The target was pyridoxamine 5'-phosphate oxidase from Actinomycetes, and the sequence used may represent a single domain of the protein. The binding site lay mainly on β-strands, where hydrophobic side chains and accessible backbone groups were bordered by loop arginines.

Target sequence: MKLEILGAGECFRLLGTAELGRIAYTDEALPAVVPVNFVLHNRCIVFRTGEGGKLTAAVRNAVVAFEADDFDARARTGWSVTAVGYARVVRGSVERAELAGLGLRPWAPGKQGDFVVIVPEILQGRRIPDPGRPAVNGHSGNPLRQEQFGDRSPWRRGDG

Starting minibinder, 63 residues: SRAEREMKALEKGFEELAKEMREEDGDTDEEVEERYKKNRRALLYIFLGLGIIDREEFEDYLS

A model of the two together, with the target as the first chain:
Amino acid sequence: MKLEILGAGECFRLLGTAELGRIAYTDEALPAVVPVNFVLHNRCIVFRTGEGGKLTAAVRNAVVAFEADDFDARARTGWSVTAVGYARVVRGSVERAELAGLGLRPWAPGKQGDFVVIVPEILQGRRIPDPGRPAVNGHSGNPLRQEQFGDRSPWRRGDG
Amino acid sequence: SRAEREMKALEKGFEELAKEMREEDGDTDEEVEERYKKNRRALLYIFLGLGIIDREEFEDYLS
Repeated sequence: MKLEILGAGECFRLLGTAELGRIAYTDEALPAVVPVNFVLHNRCIVFRTGEGGKLTAAVRNAVVAFEADDFDARARTGWSVTAVGYARVVRGSVERAELAGLGLRPWAPGKQGDFVVIVPEILQGRRIPDPGRPAVNGHSGNPLRQEQFGDRSPWRRGDG
Repeated sequence: SRAEREMKALEKGFEELAKEMREEDGDTDEEVEERYKKNRRALLYIFLGLGIIDREEFEDYLS
């Protein structure tokens, strides 16, 4: 079964169906990967850090990768979406209040941590389709039909 | 090429971030430059892993 490359719109739709992802970042020259509970809000990935600030400091203004997936190991089907962008720490009280209304809880219970926002600059998604999934339009000789099919690029620039 | 467009876009993104680092966070020029170097290196590894650049392009950009 061939991997299906997803357009940006489908990537955002799939991200909206997941609650757990992973942040890959660099911590003092070493790679690090940590799980986060996240929400998709205004086409941005939002998560909370725990108190103590170590993750916040490591990702503040850094290039990070974020990945979420949902695979059925028995059926060997599923999807994966990776986003690359800069992580920013939310500082303003108005924005913090807006994000607090999203129902996002810290990974660990305890004192309130920081909100971190990742603006996806690059978005790449792949799917292993179910065997019965219909093929995407590929028999027509009309290039305009192919170009009008949603954003086929993995890049985020399909929807402003 | 795809690689060239993505590299240019991310450089532009860092220029905007650097402005915020200086103005909002009070970072020094040295702190901004250090973040730039870290971000660029991390980006090149991520691009390689995502297939945006190949190994030859990665080595060229890294050097």

All structures and binding outcomes described here were computed from models of the complex, and none was measured.

The starting binder engaged the site with two helices. On helix 1, Glu6 rested against target Ile122, while Leu10, Phe14 and Leu17 gathered around target Tyr86. Binder Asp25 formed salt bridges with target Arg60 and Arg91. On helix 2, Asn39 hydrogen-bonded to the target backbone, and Leu43, Ile46 and Phe47 covered target Val63, Ala65, Val84 and Ile122. Each mutation was made in the running best, which was initially this design.

## Design 1: Glu24 to Ile

Mutating binder Glu24 to Ile in helix 1 was predicted to be neutral, and the running best was unchanged. Both side chains only grazed target Arg91, suggesting that the negative charge had contributed little. The binder shifted, and its Leu50 lost contact with target Thr82.

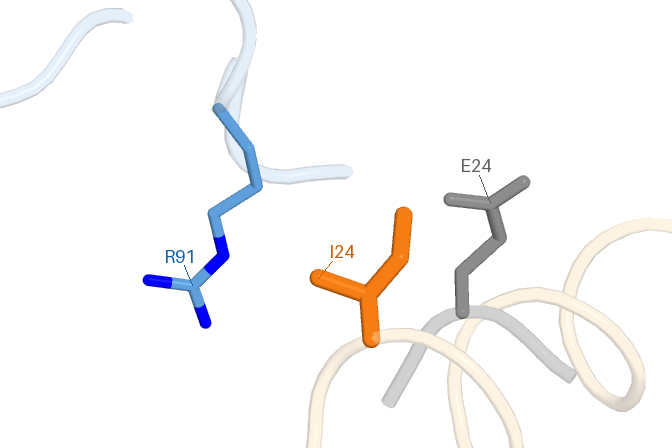
Glu24 to Ile beside target Arg91, with the old side chain in gray, the new one in orange and the target residue in blue. Here and below, any dashes link polar atoms that lie close in one sampled model; a bond that most other predictions lack is treated as absent in the text.

## Design 2: Arg2 to Gln

With Arg2 mutated to Gln at the start of helix 1, the binder ranked about the same, and the mutation was not kept. The arginine had brushed target Gln124, whereas the glutamine found no lasting partner. In a shifted pose, binder Leu10 packed against target Tyr86 instead of Glu121, and binder Leu17 and Leu50 left target Asn61 and Thr82, respectively.

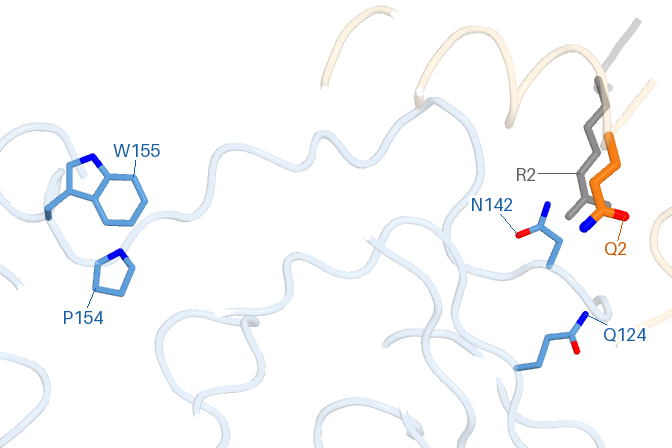
Arg2 to Gln, with target Gln124, Asn142, Pro154 and Trp155.

## Design 3: Ile46 to Val

Binder Ile46 to Val, in helix 2, left predicted affinity essentially unchanged and was not adopted. The isoleucine had lain against target Ala65 and Val84. Valine preserves a branched hydrophobic side chain, which may explain the tolerance, but the modeled pose was too uncertain to show whether that packing survived.

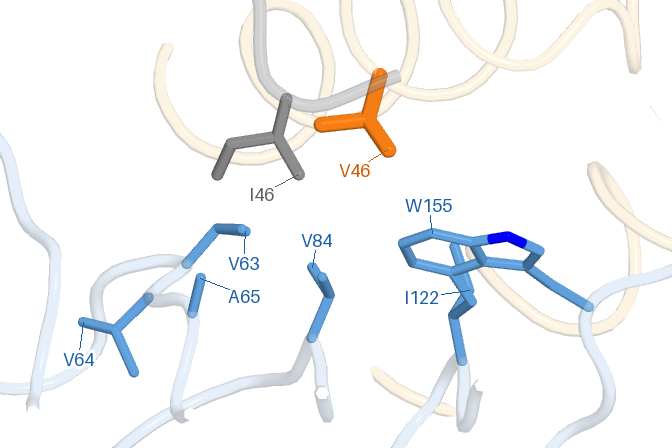
Ile46 to Val, with target residues including Val63, Ala65, Val84 and Ile122.

## Design 4: Arg2 to Asn

The binder carrying Arg2 to Asn ranked level with the running best and did not replace it. Like glutamine, asparagine gave up the marginal contact with target Gln124 and made no stable new one. This end of helix 1 therefore appeared to contribute little.

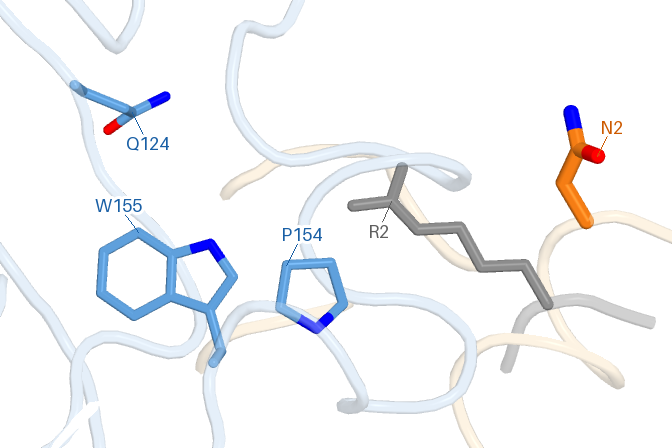
Arg2 to Asn, with target Gln124, Pro154 and Trp155.

## Design 5: Glu24 to Ala

Binder Glu24 to Ala ranked lower and was discarded. The glutamate had made only glancing contact with target Arg91, and the alanine variant could not be placed reliably. Because isoleucine had been tolerated here, loss of charge alone was an unlikely cause, and the contacts did not explain the result.

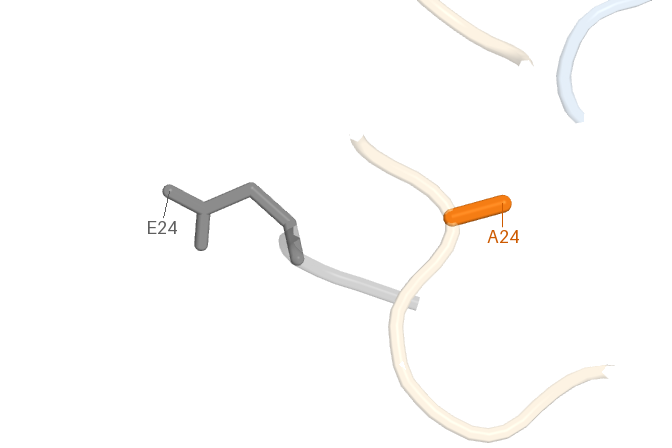
Glu24 to Ala superimposed on the earlier pose, with no target residue near enough to draw.

## Design 6: Arg35 to Gln

Predicted affinity was higher after binder Arg35 was mutated to Gln in helix 2, and this design became the running best. The arginine had packed against target Asn61 and Ala62. Glutamine retained the packing with Asn61 and added a hydrogen bond to its backbone. That bond plausibly accounted for the gain, although removing a positive charge near target Arg60 may also have helped.

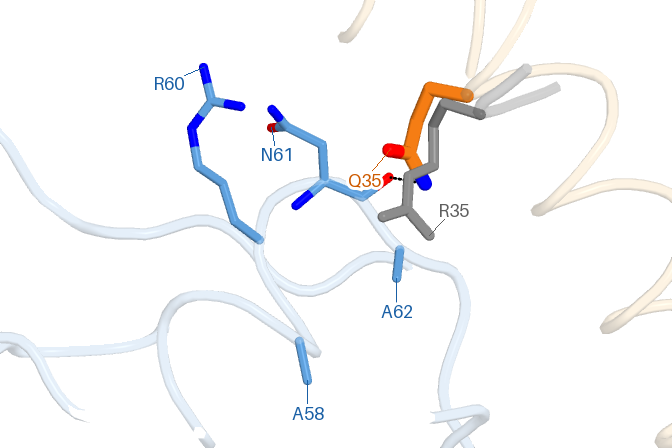
Arg35 to Gln, with target Ala58, Arg60, Asn61 and Ala62.

## Design 7: Phe14 to Val

In helix 1, binder Phe14 to Val was predicted to be strongly deleterious and was rejected. The phenylalanine ring had rested on target Tyr86, and no dependable pose emerged without it. Valine probably could not supply the same broad packing surface, and it is also less favorable in a helix.

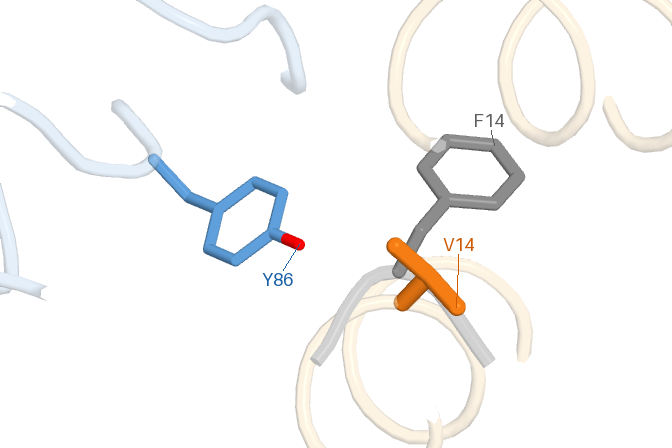
Phe14 to Val, with target Tyr86.

## Design 8: Asn39 to Phe

Binder Asn39 to Phe, in helix 2, ranked far lower than the running best and was dropped. Asparagine had hydrogen-bonded to the backbone of target Asn61 and Val63 while fitting against Ala62, Val63 and Tyr86. The variant's placement was uncertain, but a phenyl ring cannot form those bonds and may have been too bulky for the space.

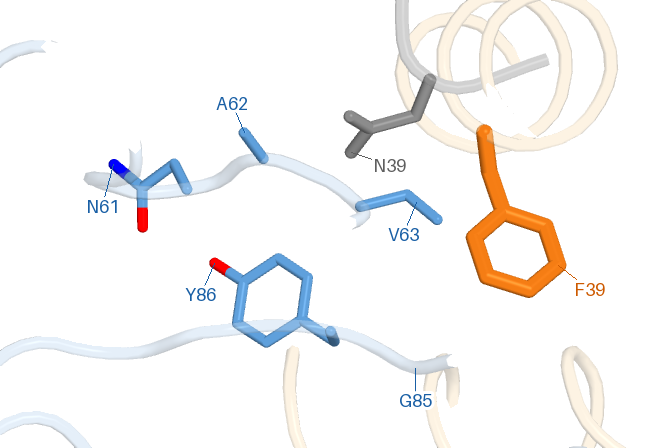
Asn39 to Phe, with target Asn61, Ala62, Val63, Gly85 and Tyr86.

## Design 9: Asp27 to Pro

Mutation of binder Asp27 to Pro, in the loop between the helices, gave much lower predicted affinity and was not retained. Aspartate had formed a salt bridge with target Arg60, and the proline variant had no well-defined pose. Either the lost charge or the constraint that proline places on a backbone could have been responsible.

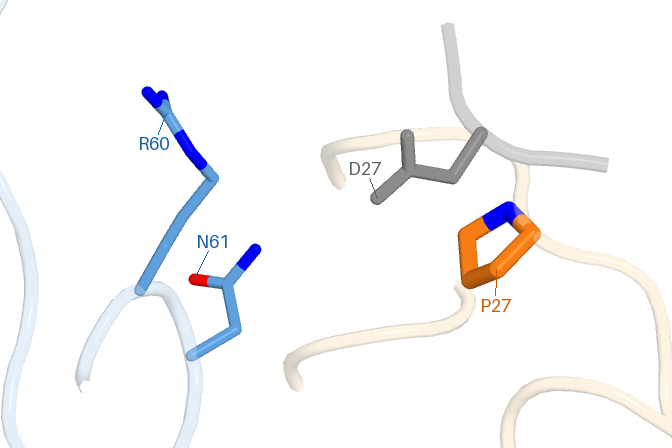
Asp27 to Pro, with target Arg60 and Asn61.

## Design 10: Glu6 to Asp

Binder Glu6 to Asp, in helix 1, was predicted to be beneficial and joined Gln35 in the running best. The shorter side chain kept both the negative charge and the contact with target Ile122. The pose shifted, and binder Leu50 ceased to pack against target Gln124. These changes offered no clear reason for the gain.

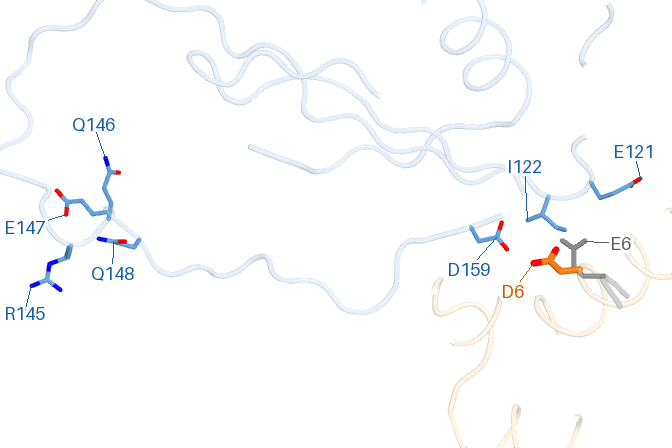
Glu6 to Asp, with target residues including Glu121, Ile122 and Arg145.

## Design 11: Leu43 to Phe

With Leu43 mutated to Phe in helix 2, the binder ranked lower, so leucine was kept. Leucine had contacted target Val63, whereas the ring also reached Val84, Gly85, Tyr86, Glu121 and Ile122. The pose moved, adding packing of binder Asp25 against target Arg60 and of binder Ala42 against target Val63.

However, binder Asp6 and Leu10 parted from target Ile122, and binder Asn39 lost its hydrogen bond to the backbone of target Val63. The larger ring appeared to displace interactions worth more than those it added.

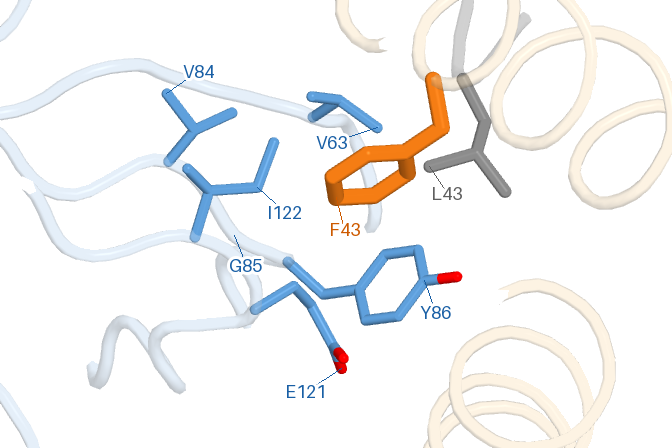
Leu43 to Phe, with the old binder superimposed on the new pose beside target Val63, Val84, Gly85, Tyr86, Glu121 and Ile122.

## Design 12: Phe14 to Lys

For binder Phe14 to Lys, predicted affinity was far lower, and the running best stood. The mutation removed the ring that had packed against target Tyr86, and the complex could not be modeled with confidence. Together with the valine result, this suggested that neither a long charged side chain nor a small hydrophobic one could replace the aromatic surface.

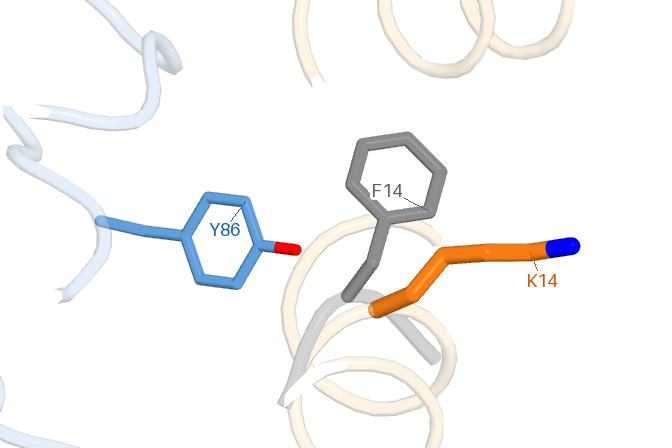
Phe14 to Lys superimposed on the earlier pose, with target Tyr86.

## Design 13: Ala42 to Tyr

Binder Ala42 to Tyr, in helix 2, was predicted to be deleterious and was set aside. Alanine had scarcely reached target Thr26 and Val63, and tyrosine packed against both. The binder also shifted, and its Ile46 lost contact with target Val63. As at position 43, added bulk may have disturbed the existing fit.

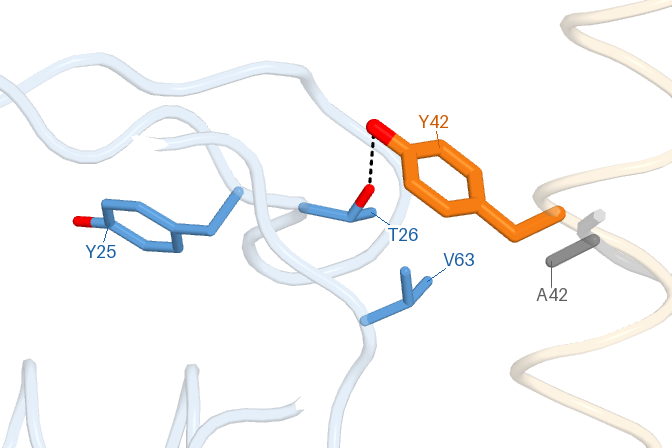
Ala42 to Tyr, with the old binder superimposed on the new pose beside target Tyr25, Thr26 and Val63.

## Design 14: Phe14 to Val

Phe14 to Val, now made in the binder containing Asp6, again ranked far lower and was rejected. Removing the ring from target Tyr86 once more left the pose unresolved, so the preference for phenylalanine held in both backgrounds.

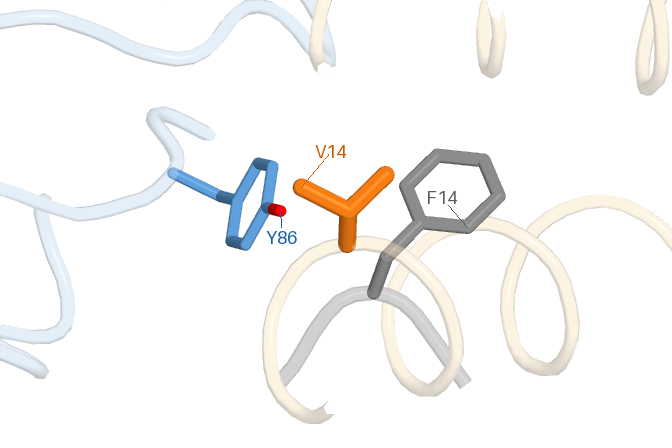
Phe14 to Val superimposed on the earlier pose, with target Tyr86.

## Design 15: Ala9 to Lys

Binder Ala9 to Lys, in helix 1, ranked higher and was carried forward with Asp6 and Gln35. Alanine had only skimmed target Glu121, whereas lysine packed against target Ile122. Its long aliphatic segment probably helped cover that hydrophobic residue. The positive charge may also have suited nearby Glu121, although no salt bridge was seen.

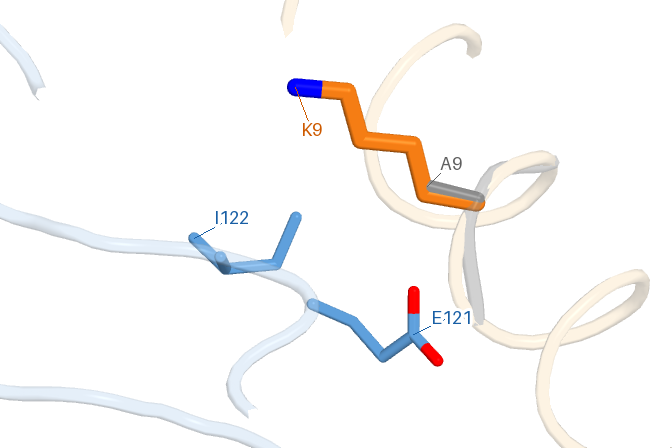
Ala9 to Lys, with target Glu121 and Ile122.

## Design 16: Leu10 to Met

Mutating binder Leu10 to Met in helix 1 gave higher predicted affinity and a new running best. Methionine preserved the backbone hydrogen bond with target Tyr86 and the packing against Tyr86, Glu121 and Ile122, and it additionally reached target Val84. Its longer, unbranched side chain presumably extended further onto the hydrophobic surface.

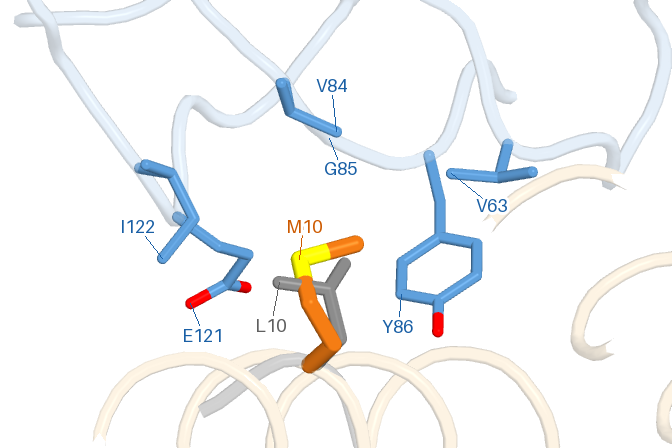
Leu10 to Met, with target Val63, Val84, Gly85, Tyr86, Glu121 and Ile122.

## Final design and interface preferences

Design 16 was the best overall, combining Glu6 to Asp, Ala9 to Lys, Leu10 to Met and Arg35 to Gln. It ranked far higher than the starting design, and its interface was predicted with confidence.

Final sequence: SRAERDMKKMEKGFEELAKEMREEDGDTDEEVEEQYKKNRRALLYIFLGLGIIDREEFEDYLS

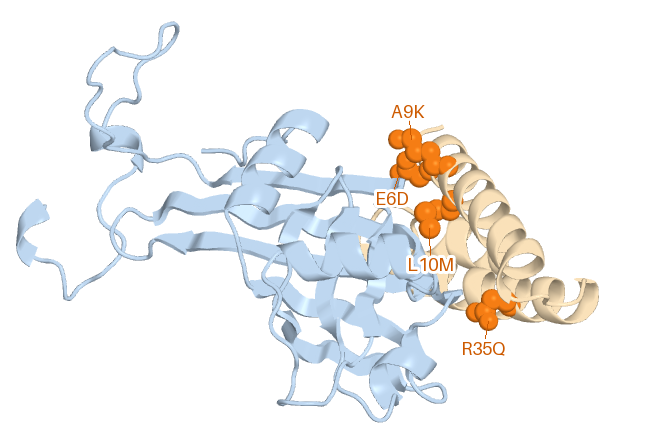
The final complex, with the target in pale blue, the binder in pale orange and side chains that differ from the start as orange spheres.

On binder helix 1, the predictions favored aromatic Phe14 against target Tyr86, flexible hydrophobic Met10 reaching target Val84, and Asp6 and Lys9 against target Ile122. On helix 2, they favored the amides Gln35 and Asn39 for hydrogen bonding to the target backbone, with aliphatic Leu43 and Ile46 over the surface around target Val63.

Acidic binder residues complemented the target's arginines, with Glu20 meeting Arg88 and Asp25 meeting Arg60 and Arg91 in the final model, although neither binder position was varied. Binder Asp27 was strongly preferred to proline, even though its salt bridge was absent from that model.

Binder position 2 tolerated either amide, and position 24 tolerated isoleucine but not alanine. The predictions disfavored removing the binder's ring at position 14, exchanging its amide at 39 for a ring, or placing aromatic bulk at 42 or 43, where new packing came at the expense of existing contacts.